Changing an antibody Fv at its interface with FlhF

The target was the flagellar biosynthesis regulator FlhF from Phyllobacteriaceae, or possibly one domain of it: MLNFAYLDALEDDQSSARDSERQIYQKALDLINEAECGEASIGARSEAIHFNIRMWSFFMEDLARPDNACAAEFKAGFISVGIFVLKRLQAMRNDPKLDFTAVKEINETILAGLGRENENLS

The starting binder was an antibody Fv of 236 residues: VH: EVQLVESGGGVVQPGGSLRLSCAASGFTFSSSFMHWVRQAPGKGLEWVSVIYSGGFFIYYADSVKGRFSISRDDSKNSLYLQMNSLRTEDTALYYCAKSELLFSSAEGVIYGGMDVWGQGTTVTVSS VL: QSVLTQPPSASGTPGQRVTISCSGSSSNIGSFGVNWYQQLPGTAPKLLIYSNNKRPSGVPDRFSGSKSGTSASLAISGLQSEDEADYYCAAEDSNLRVVFGGGTKLTVL

Modelled complex:
Amino acid sequence: MLNFAYLDALEDDQSSARDSERQIYQKALDLINEAECGEASIGARSEAIHFNIRMWSFFMEDLARPDNACAAEFKAGFISVGIFVLKRLQAMRNDPKLDFTAVKEINETILAGLGRENENLS
Amino acid sequence: EVQLVESGGGVVQPGGSLRLSCAASGFTFSSSFMHWVRQAPGKGLEWVSVIYSGGFFIYYADSVKGRFSISRDDSKNSLYLQMNSLRTEDTALYYCAKSELLFSSAEGVIYGGMDVWGQGTTVTVSS
Amino acid sequence: QSVLTQPPSASGTPGQRVTISCSGSSSNIGSFGVNWYQQLPGTAPKLLIYSNNKRPSGVPDRFSGSKSGTSASLAISGLQSEDEADYYCAAEDSNLRVVFGGGTKLTVL
């Protein structure tokens, strides 16, 4: 389960940056939902997998930078979640029986945390 | 220097218990993924378990699931393996190892394998 | 029986090139990177190759790795007597566990 303290540790007074993160996670979820639709296009699953791999890799690289201000304990926990997600997605490329359930739940949890921050912006 | 030192091995009877320890130094233990790997006499390597940084994700080989429990104490830079209901086939040299994660803008996350190993501690299960 | 299949032995003479194969499945080598470990007699394993073809610092460039589909290969060029060891391939699988090959004993003749 994701640590809410990670989201608080990322809190700086830049609501537009958090809106951009929300948009990226929402796009990742939209692609998953399109791939799970009964009328999904050919390649929809591959597109969802690829986008989510790129998104999580980008965030992991950002967290791993030496100048990232997040506390080390919280970085270790979030990096561990990200590695789980990336390994799951990599397995899904070669096993069509594996579904998005775990990735979707994790992405939804993070998006909900970013929405909590938006509720505090008013 | 980067080091891993195992301890806690010994001779036990079948059905017995042992707790192995691995003391780490020279690297940031709290951000590492830690493994136990064993090698029965004259045999190959058998992976036993991993615990991810943060302690949220733990995986076991089928041969030990339900009997062994991996844990970490980041404040003591220590990894543990609690072994219960030991069997003669658990007789082996037990290594602890850490794996490294690498990041590259060209390749993203690169899994670095088990780059540091201890020298092992011997567990013998016999009557 | 190992999930990853390696020949139990290999041999060569000094100066030659030797390859060691590792065969897996789509759920391990086909999906994840392959690592190779060298184990000299009486010592702990040492990481030799990671992520299919990358060498850690201190590993000579005469060791190289490759992956194709569900198979991987370790190549040792310019074989030396000190290369006599056991060699293991390893990969993660779709259950996020690590699997080792059965090992290949390399003899330098």

All structures and binding effects here were inferred by computation, and none was observed experimentally. Numbering runs sequentially along each chain rather than following an antibody scheme.

The site was a helical surface mixing hydrophobic and polar side chains. CDR-H2 covered target Ala76 through Phe84, CDR-H1 and CDR-H3 met over target Ile83, and CDR-H3 reached across to target Met60, Glu61 and Ala64. The light chain lay along target Phe84, Ala91 and Asn94, and both chains contacted target Lys87. Each mutant was made from the running best, initially this Fv, and compared with it.

The first mutant had phenylalanine in place of heavy-chain Ser105 and lysine in place of heavy-chain Val109. Taken as a pair, the changes appeared binding-neutral in the prediction and were not kept. The serine had grazed target Glu61, whereas the phenylalanine rested on target Ser57. The lysine traded valine's packing against target Met60, Ile83 and Leu86 for a faint contact with Gln90, and heavy-chain Phe103 came off target Glu61. Gains and losses may have cancelled.

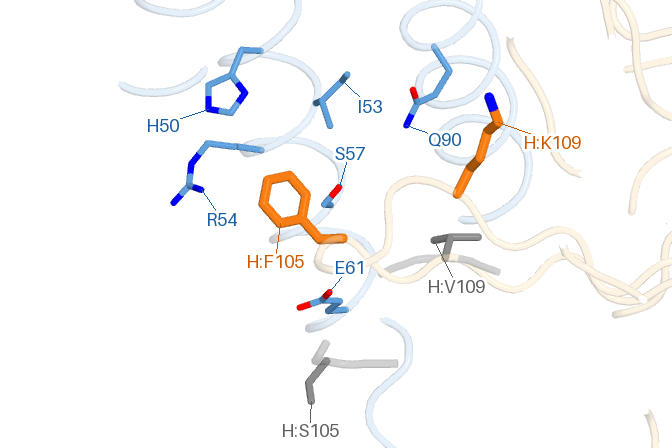
Phenylalanine at heavy-chain 105 and lysine at 109 (orange), with the old side chains (gray) laid onto the new pose, near target residues including Ser57, Glu61 and Gln90 (blue). The close-ups each come from a single predicted structure, whose polar contacts are dashed; some don't hold up in repeat predictions, and the text doesn't count them.

Next came isoleucine in place of heavy-chain Phe57. Think of it as a large downgrade to predicted binding; it was discarded. The ring had spanned target Ser80, Val81 and Phe84, and the mutant could not be placed reliably. A smaller, branched side chain probably could not cover that patch, despite being hydrophobic.

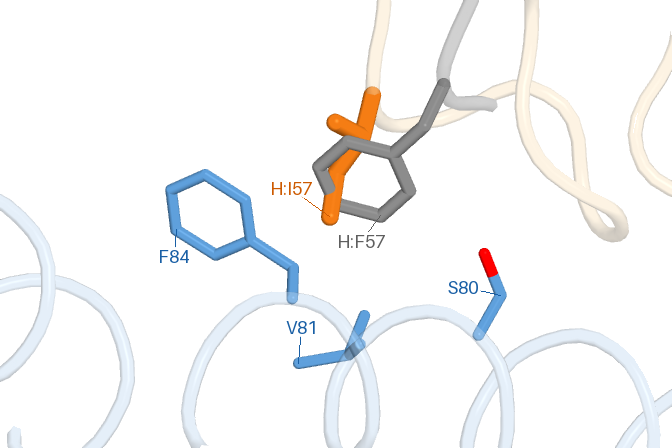
Isoleucine in place of heavy-chain Phe57, with target Ser80, Val81 and Phe84.

For phenylalanine in place of heavy-chain Tyr52 with alanine in place of heavy-chain Val109, the computed effect on binding was strongly unfavorable, and the starting Fv remained the running best. No trustworthy pose emerged. Phenylalanine lacked the hydroxyl with which tyrosine could hydrogen-bond to target Lys87, and alanine offered less surface to target Met60, Ile83 and Leu86. The earlier tolerance of lysine at heavy-chain 109 cast suspicion on the missing hydroxyl, but neither change was isolated.

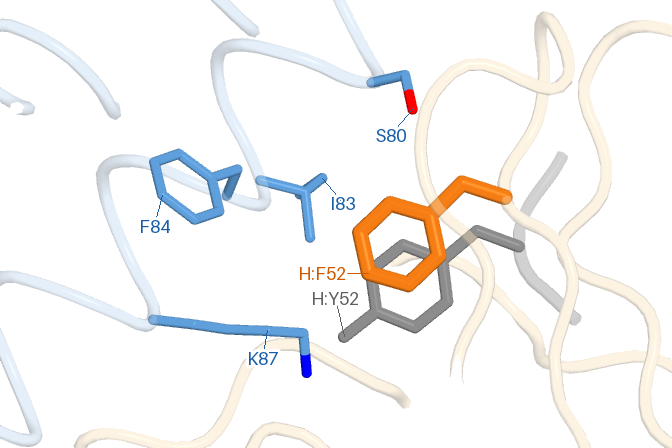
Phenylalanine in place of heavy-chain Tyr52, with target Ser80, Ile83, Phe84 and Lys87.

Another mutant carried asparagine in place of heavy-chain Ser105 and histidine in place of light-chain Phe32. Together they were predicted to disfavor binding heavily and were dropped. The serine had hardly engaged the target, while the phenylalanine had lain against target Lys87 and Ala91. A smaller, more polar ring there seemed the likelier cause, although there was no dependable structure to check and the two effects could not be separated.

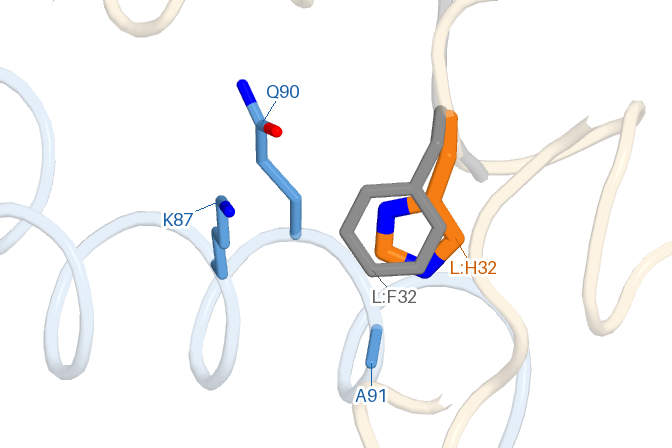
Histidine in place of light-chain Phe32, with target Lys87, Gln90 and Ala91.

Leucine in place of heavy-chain Phe103 amounted to a downgrade in modelled binding and was not kept. The phenylalanine had covered target Met60, Glu61 and Ala64, and with leucine the pose became uncertain. As at heavy-chain 57, a broad ring may have suited the helical surface better than an aliphatic side chain.

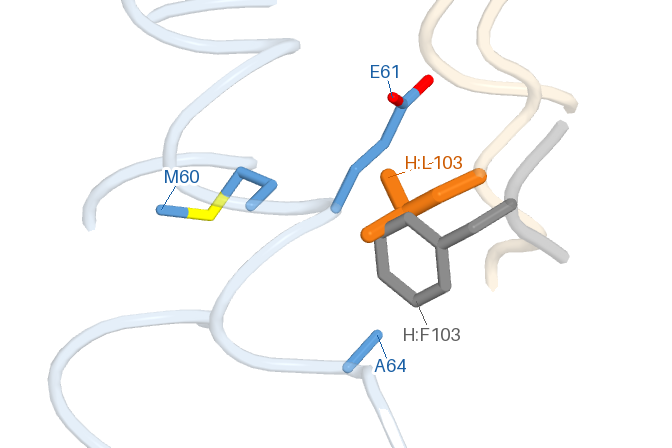
Leucine in place of heavy-chain Phe103, with target Met60, Glu61 and Ala64.

With aspartate in place of light-chain Glu92 and asparagine in place of light-chain Leu96, the predicted effect on binding was favorable, and this became the running best. Aspartate kept the salt bridge to target Lys87 without glutamate's packing, and asparagine only brushed target Phe84 and Lys87, where leucine had packed. Heavy-chain Ser53 settled against target Ala76, while heavy-chain Phe56 left target Gly77. These contacts, mostly losses, did not explain the gain, and neither change could be credited alone.

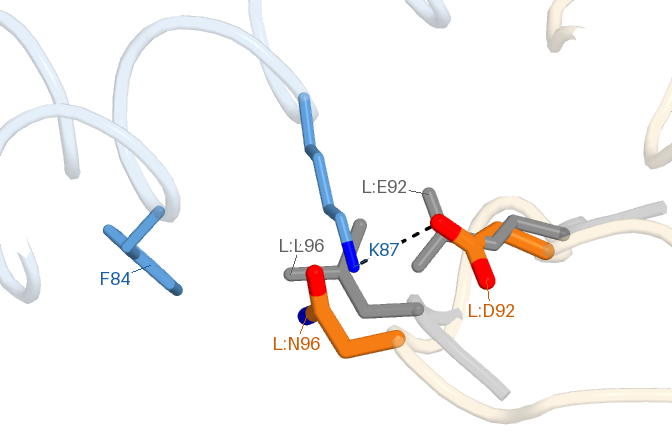
Aspartate in place of light-chain Glu92 and asparagine in place of light-chain Leu96, with target Phe84 and Lys87.

Taken on its own, aspartate in place of heavy-chain Ser53 appeared to disfavor predicted binding severely, so the serine stayed. It had fitted against target Ala76 and hydrogen-bonded both to that residue's backbone and to target Ser80. The mutant had no reliable pose. A carboxylate is larger, costly to bury and normally unable to donate a hydrogen bond, any of which could have mattered in such close quarters.

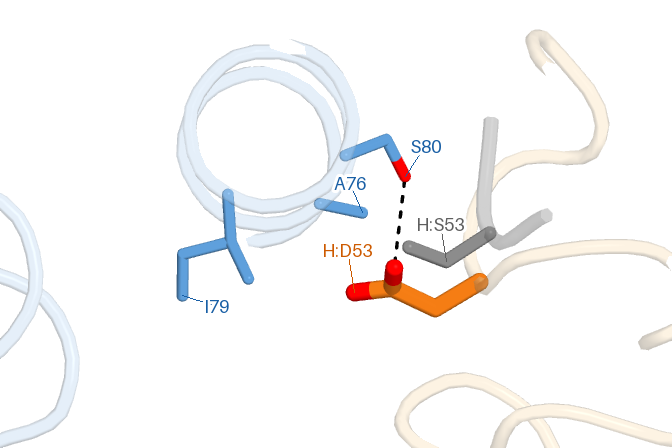
Aspartate in place of heavy-chain Ser53, with target Ala76, Ile79 and Ser80.

The next mutant put alanine in place of heavy-chain Gly108 and leucine in place of light-chain Ser31. Think of the pair as a downgrade to computed binding; neither was retained. The alanine, like the glycine, barely reached the target. The leucine packed against target Gln90 and Ala91, but the hydrogen bonds to target Asn94 from light-chain Ser31 and the light-chain Gly30 backbone both disappeared. Heavy-chain packing also shifted, with Phe33 gaining target Ser80, Tyr52 losing target Ile83 and Val109 losing target Met60. The new packing may not have repaid those losses.

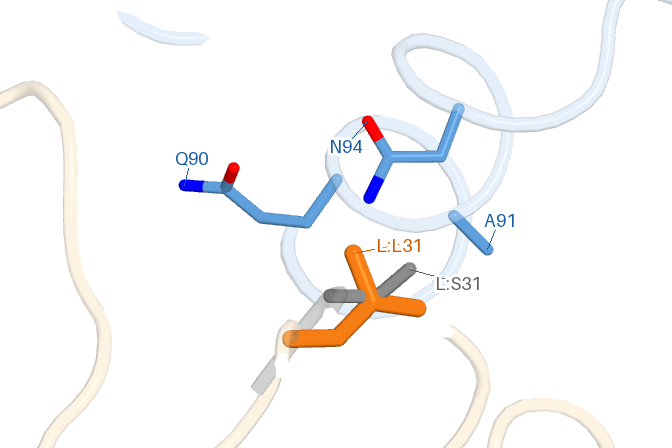
Leucine in place of light-chain Ser31, with target Gln90, Ala91 and Asn94.

For leucine in place of heavy-chain Gly108, the modelled effect on binding was favorable, and it joined the running best. Glycine had skimmed target Ser57, and leucine added only glancing contacts with target Gln90 and Arg93. Heavy-chain Phe56 regained target Gly77, while heavy-chain Val109 lost target Met60. The contacts offered no clear explanation, though replacing a glycine might have restrained the loop.

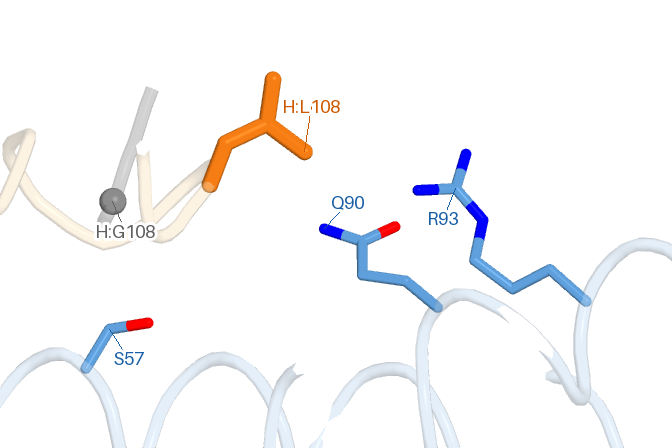
Leucine in place of heavy-chain Gly108, with target Ser57, Gln90 and Arg93.

By itself, aspartate in place of light-chain Asn95 appeared neutral for predicted binding and was not carried forward. Neither residue made a persistent contact with the target, so the added charge presumably had little to act on.

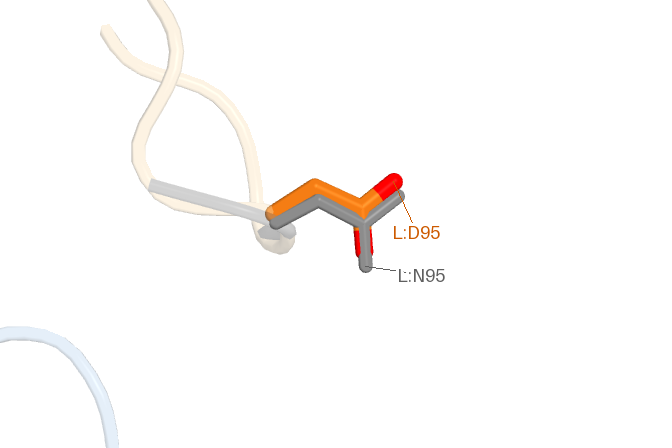
Aspartate in place of light-chain Asn95, with no target residue near enough to draw.

Lysine in place of heavy-chain Tyr52 was a large downgrade to expected binding and was rejected. The tyrosine had packed against target Ser80 and Ile83 and hydrogen-bonded to Lys87. No convincing pose remained, but lysine would have removed the ring and brought a positive charge near the target's own. Both replacements tried here were consistent with a need for the whole tyrosine, hydroxyl included.

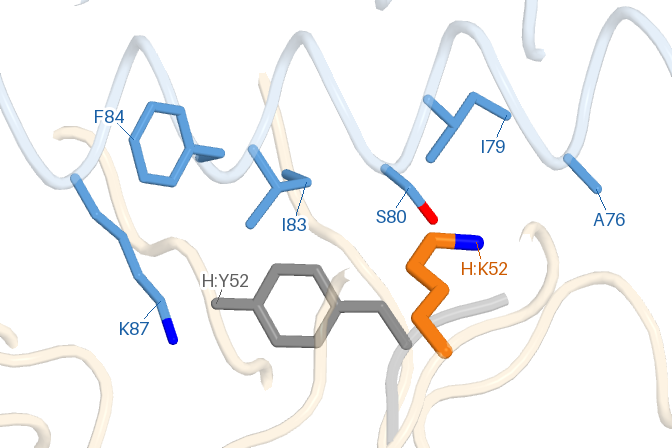
Lysine in place of heavy-chain Tyr52, laid onto the earlier design's pose, with target residues including Ser80, Ile83 and Lys87.

With tyrosine in place of both heavy-chain Leu101 and light-chain Asn96, the computed effect on binding was favorable, giving a new running best. Heavy-chain Tyr101 kept leucine's contact with target Ile83 and added packing and a hydrogen bond to Lys87. Light-chain Tyr96 packed against target Phe84 and Lys87, which asparagine had only brushed, and hydrogen-bonded to the Phe84 backbone. Elsewhere, heavy-chain Phe103 gained target Ile79, heavy-chain Phe56 lost target Gly77, and heavy-chain Tyr111 lost target Ile83 and Lys87. Tyrosine plausibly suited this spot because its ring can cover a lysine's hydrocarbon stem while its hydroxyl finds a polar partner.

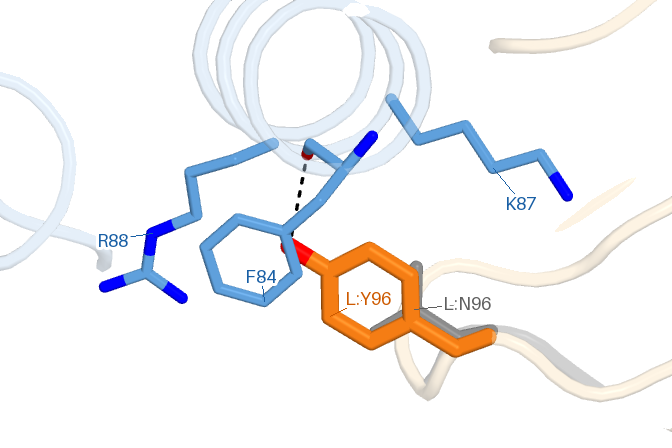
Tyrosine in place of light-chain Asn96, with target Phe84, Lys87 and Arg88.

Taken alone, asparagine back in place of light-chain Tyr96 was predicted to disfavor binding, so the tyrosine stayed. Contacts with target Phe84 and Lys87 became marginal again. Heavy-chain Tyr101 also lost its packing and hydrogen bond to target Lys87, although light-chain Asp92 gained packing there. This isolated a contribution from light-chain Tyr96 and suggested that it helped the other tyrosine engage the lysine.

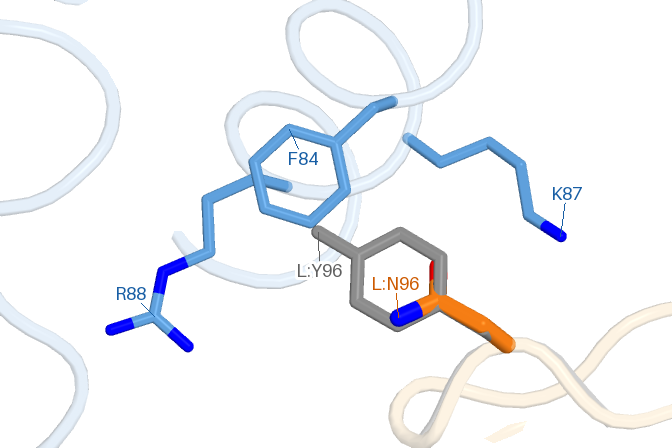
Asparagine in place of light-chain Tyr96, with target Phe84, Lys87 and Arg88.

Then came glycine in place of heavy-chain Tyr59 and proline in place of light-chain Ser94. Think of these as a steep downgrade to predicted binding; both were discarded. The old residues had only grazed target Phe84 and Ala91, respectively, so direct contacts hardly explained why the mutant lacked a reliable pose. Glycine loosens a backbone and proline constrains it, and either might have distorted a binding loop.

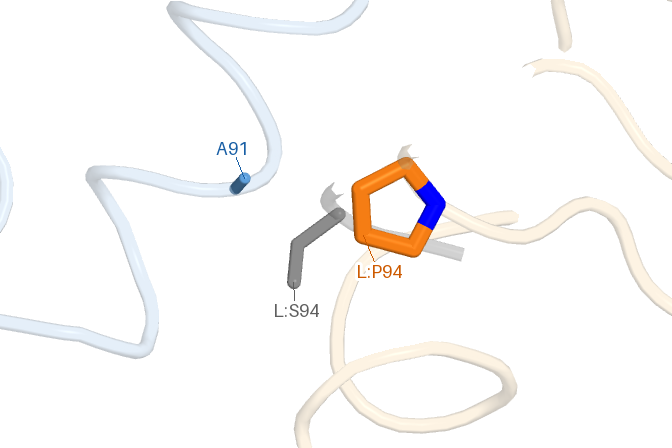
Proline in place of light-chain Ser94, with target Ala91.

For isoleucine in place of heavy-chain Phe33 with asparagine in place of light-chain Tyr96, the modelled effect on binding was unfavorable, and the running best stood. Isoleucine scarcely reached target Ile83, where the ring had packed, and asparagine again fell short of target Phe84 and Lys87. Heavy-chain Tyr52 and Tyr101 lost their hydrogen bonds to target Lys87, as did heavy-chain Ser105 to target Glu61. New contacts, including a hydrogen bond from heavy-chain Tyr111 to target Gln90, apparently did not compensate. Since the asparagine was unfavorable alone, the isoleucine's share remained unclear.

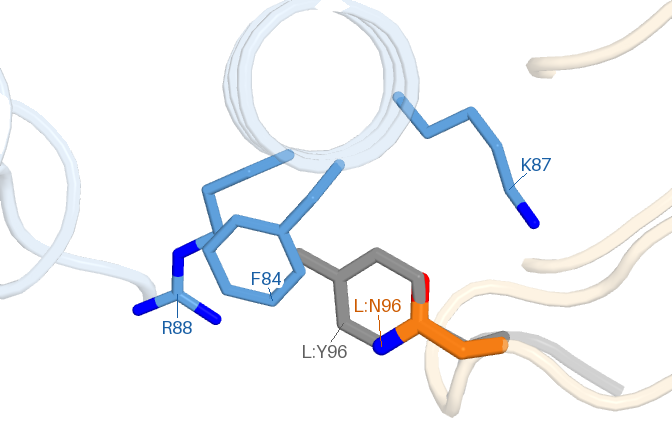
Asparagine in place of light-chain Tyr96 in the double mutant, with target Phe84, Lys87 and Arg88.

The best design overall carried heavy-chain Tyr101 and Leu108 with light-chain Asp92 and Tyr96. It was predicted to bind far better than the starting Fv, with a confidently modelled interface.

Its sequence was: VH: EVQLVESGGGVVQPGGSLRLSCAASGFTFSSSFMHWVRQAPGKGLEWVSVIYSGGFFIYYADSVKGRFSISRDDSKNSLYLQMNSLRTEDTALYYCAKSEYLFSSAELVIYGGMDVWGQGTTVTVSS VL: QSVLTQPPSASGTPGQRVTISCSGSSSNIGSFGVNWYQQLPGTAPKLLIYSNNKRPSGVPDRFSGSKSGTSASLAISGLQSEDEADYYCAADDSNYRVVFGGGTKLTVL

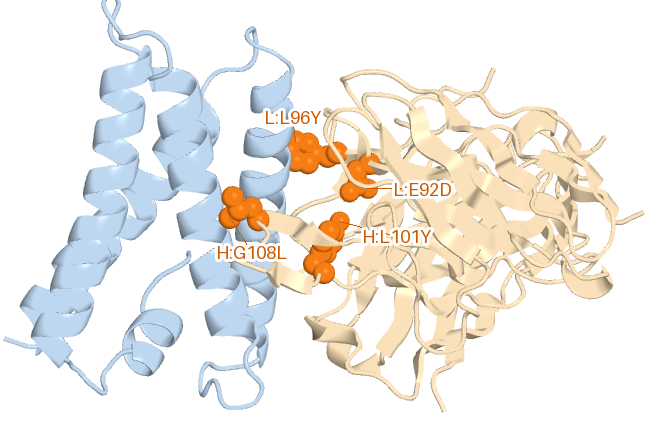
The whole final complex, with the target pale blue, the binder pale orange and the side chains that differ from the start as orange spheres.

The predictions favored a binder that surrounded target Ile83, Phe84 and Lys87 with aromatic rings while giving the lysine polar partners. That meant tyrosines at heavy-chain 52 and 101 and light-chain 96, plus a carboxylate at light-chain 92, although the changes at 101 and 92 were never tested alone. Around this core they favored phenylalanine at heavy-chain 57 and 103, and a small hydrogen-bonding residue at heavy-chain 53. Leucine was preferred to glycine at heavy-chain 108, and in the final model it lay against target Ile53 and Arg54. Paired changes gave weaker grounds for keeping light-chain Phe32 and the hydrogen bonds from light-chain Gly30 and Ser31 to target Asn94.

The predictions argued against putting a charge at heavy-chain 52 or 53, exchanging the rings at heavy-chain 57 or 103 for smaller aliphatic groups, shrinking light-chain 96 back to asparagine, or combining glycine at heavy-chain 59 with proline at light-chain 94, however little those two positions touched the target.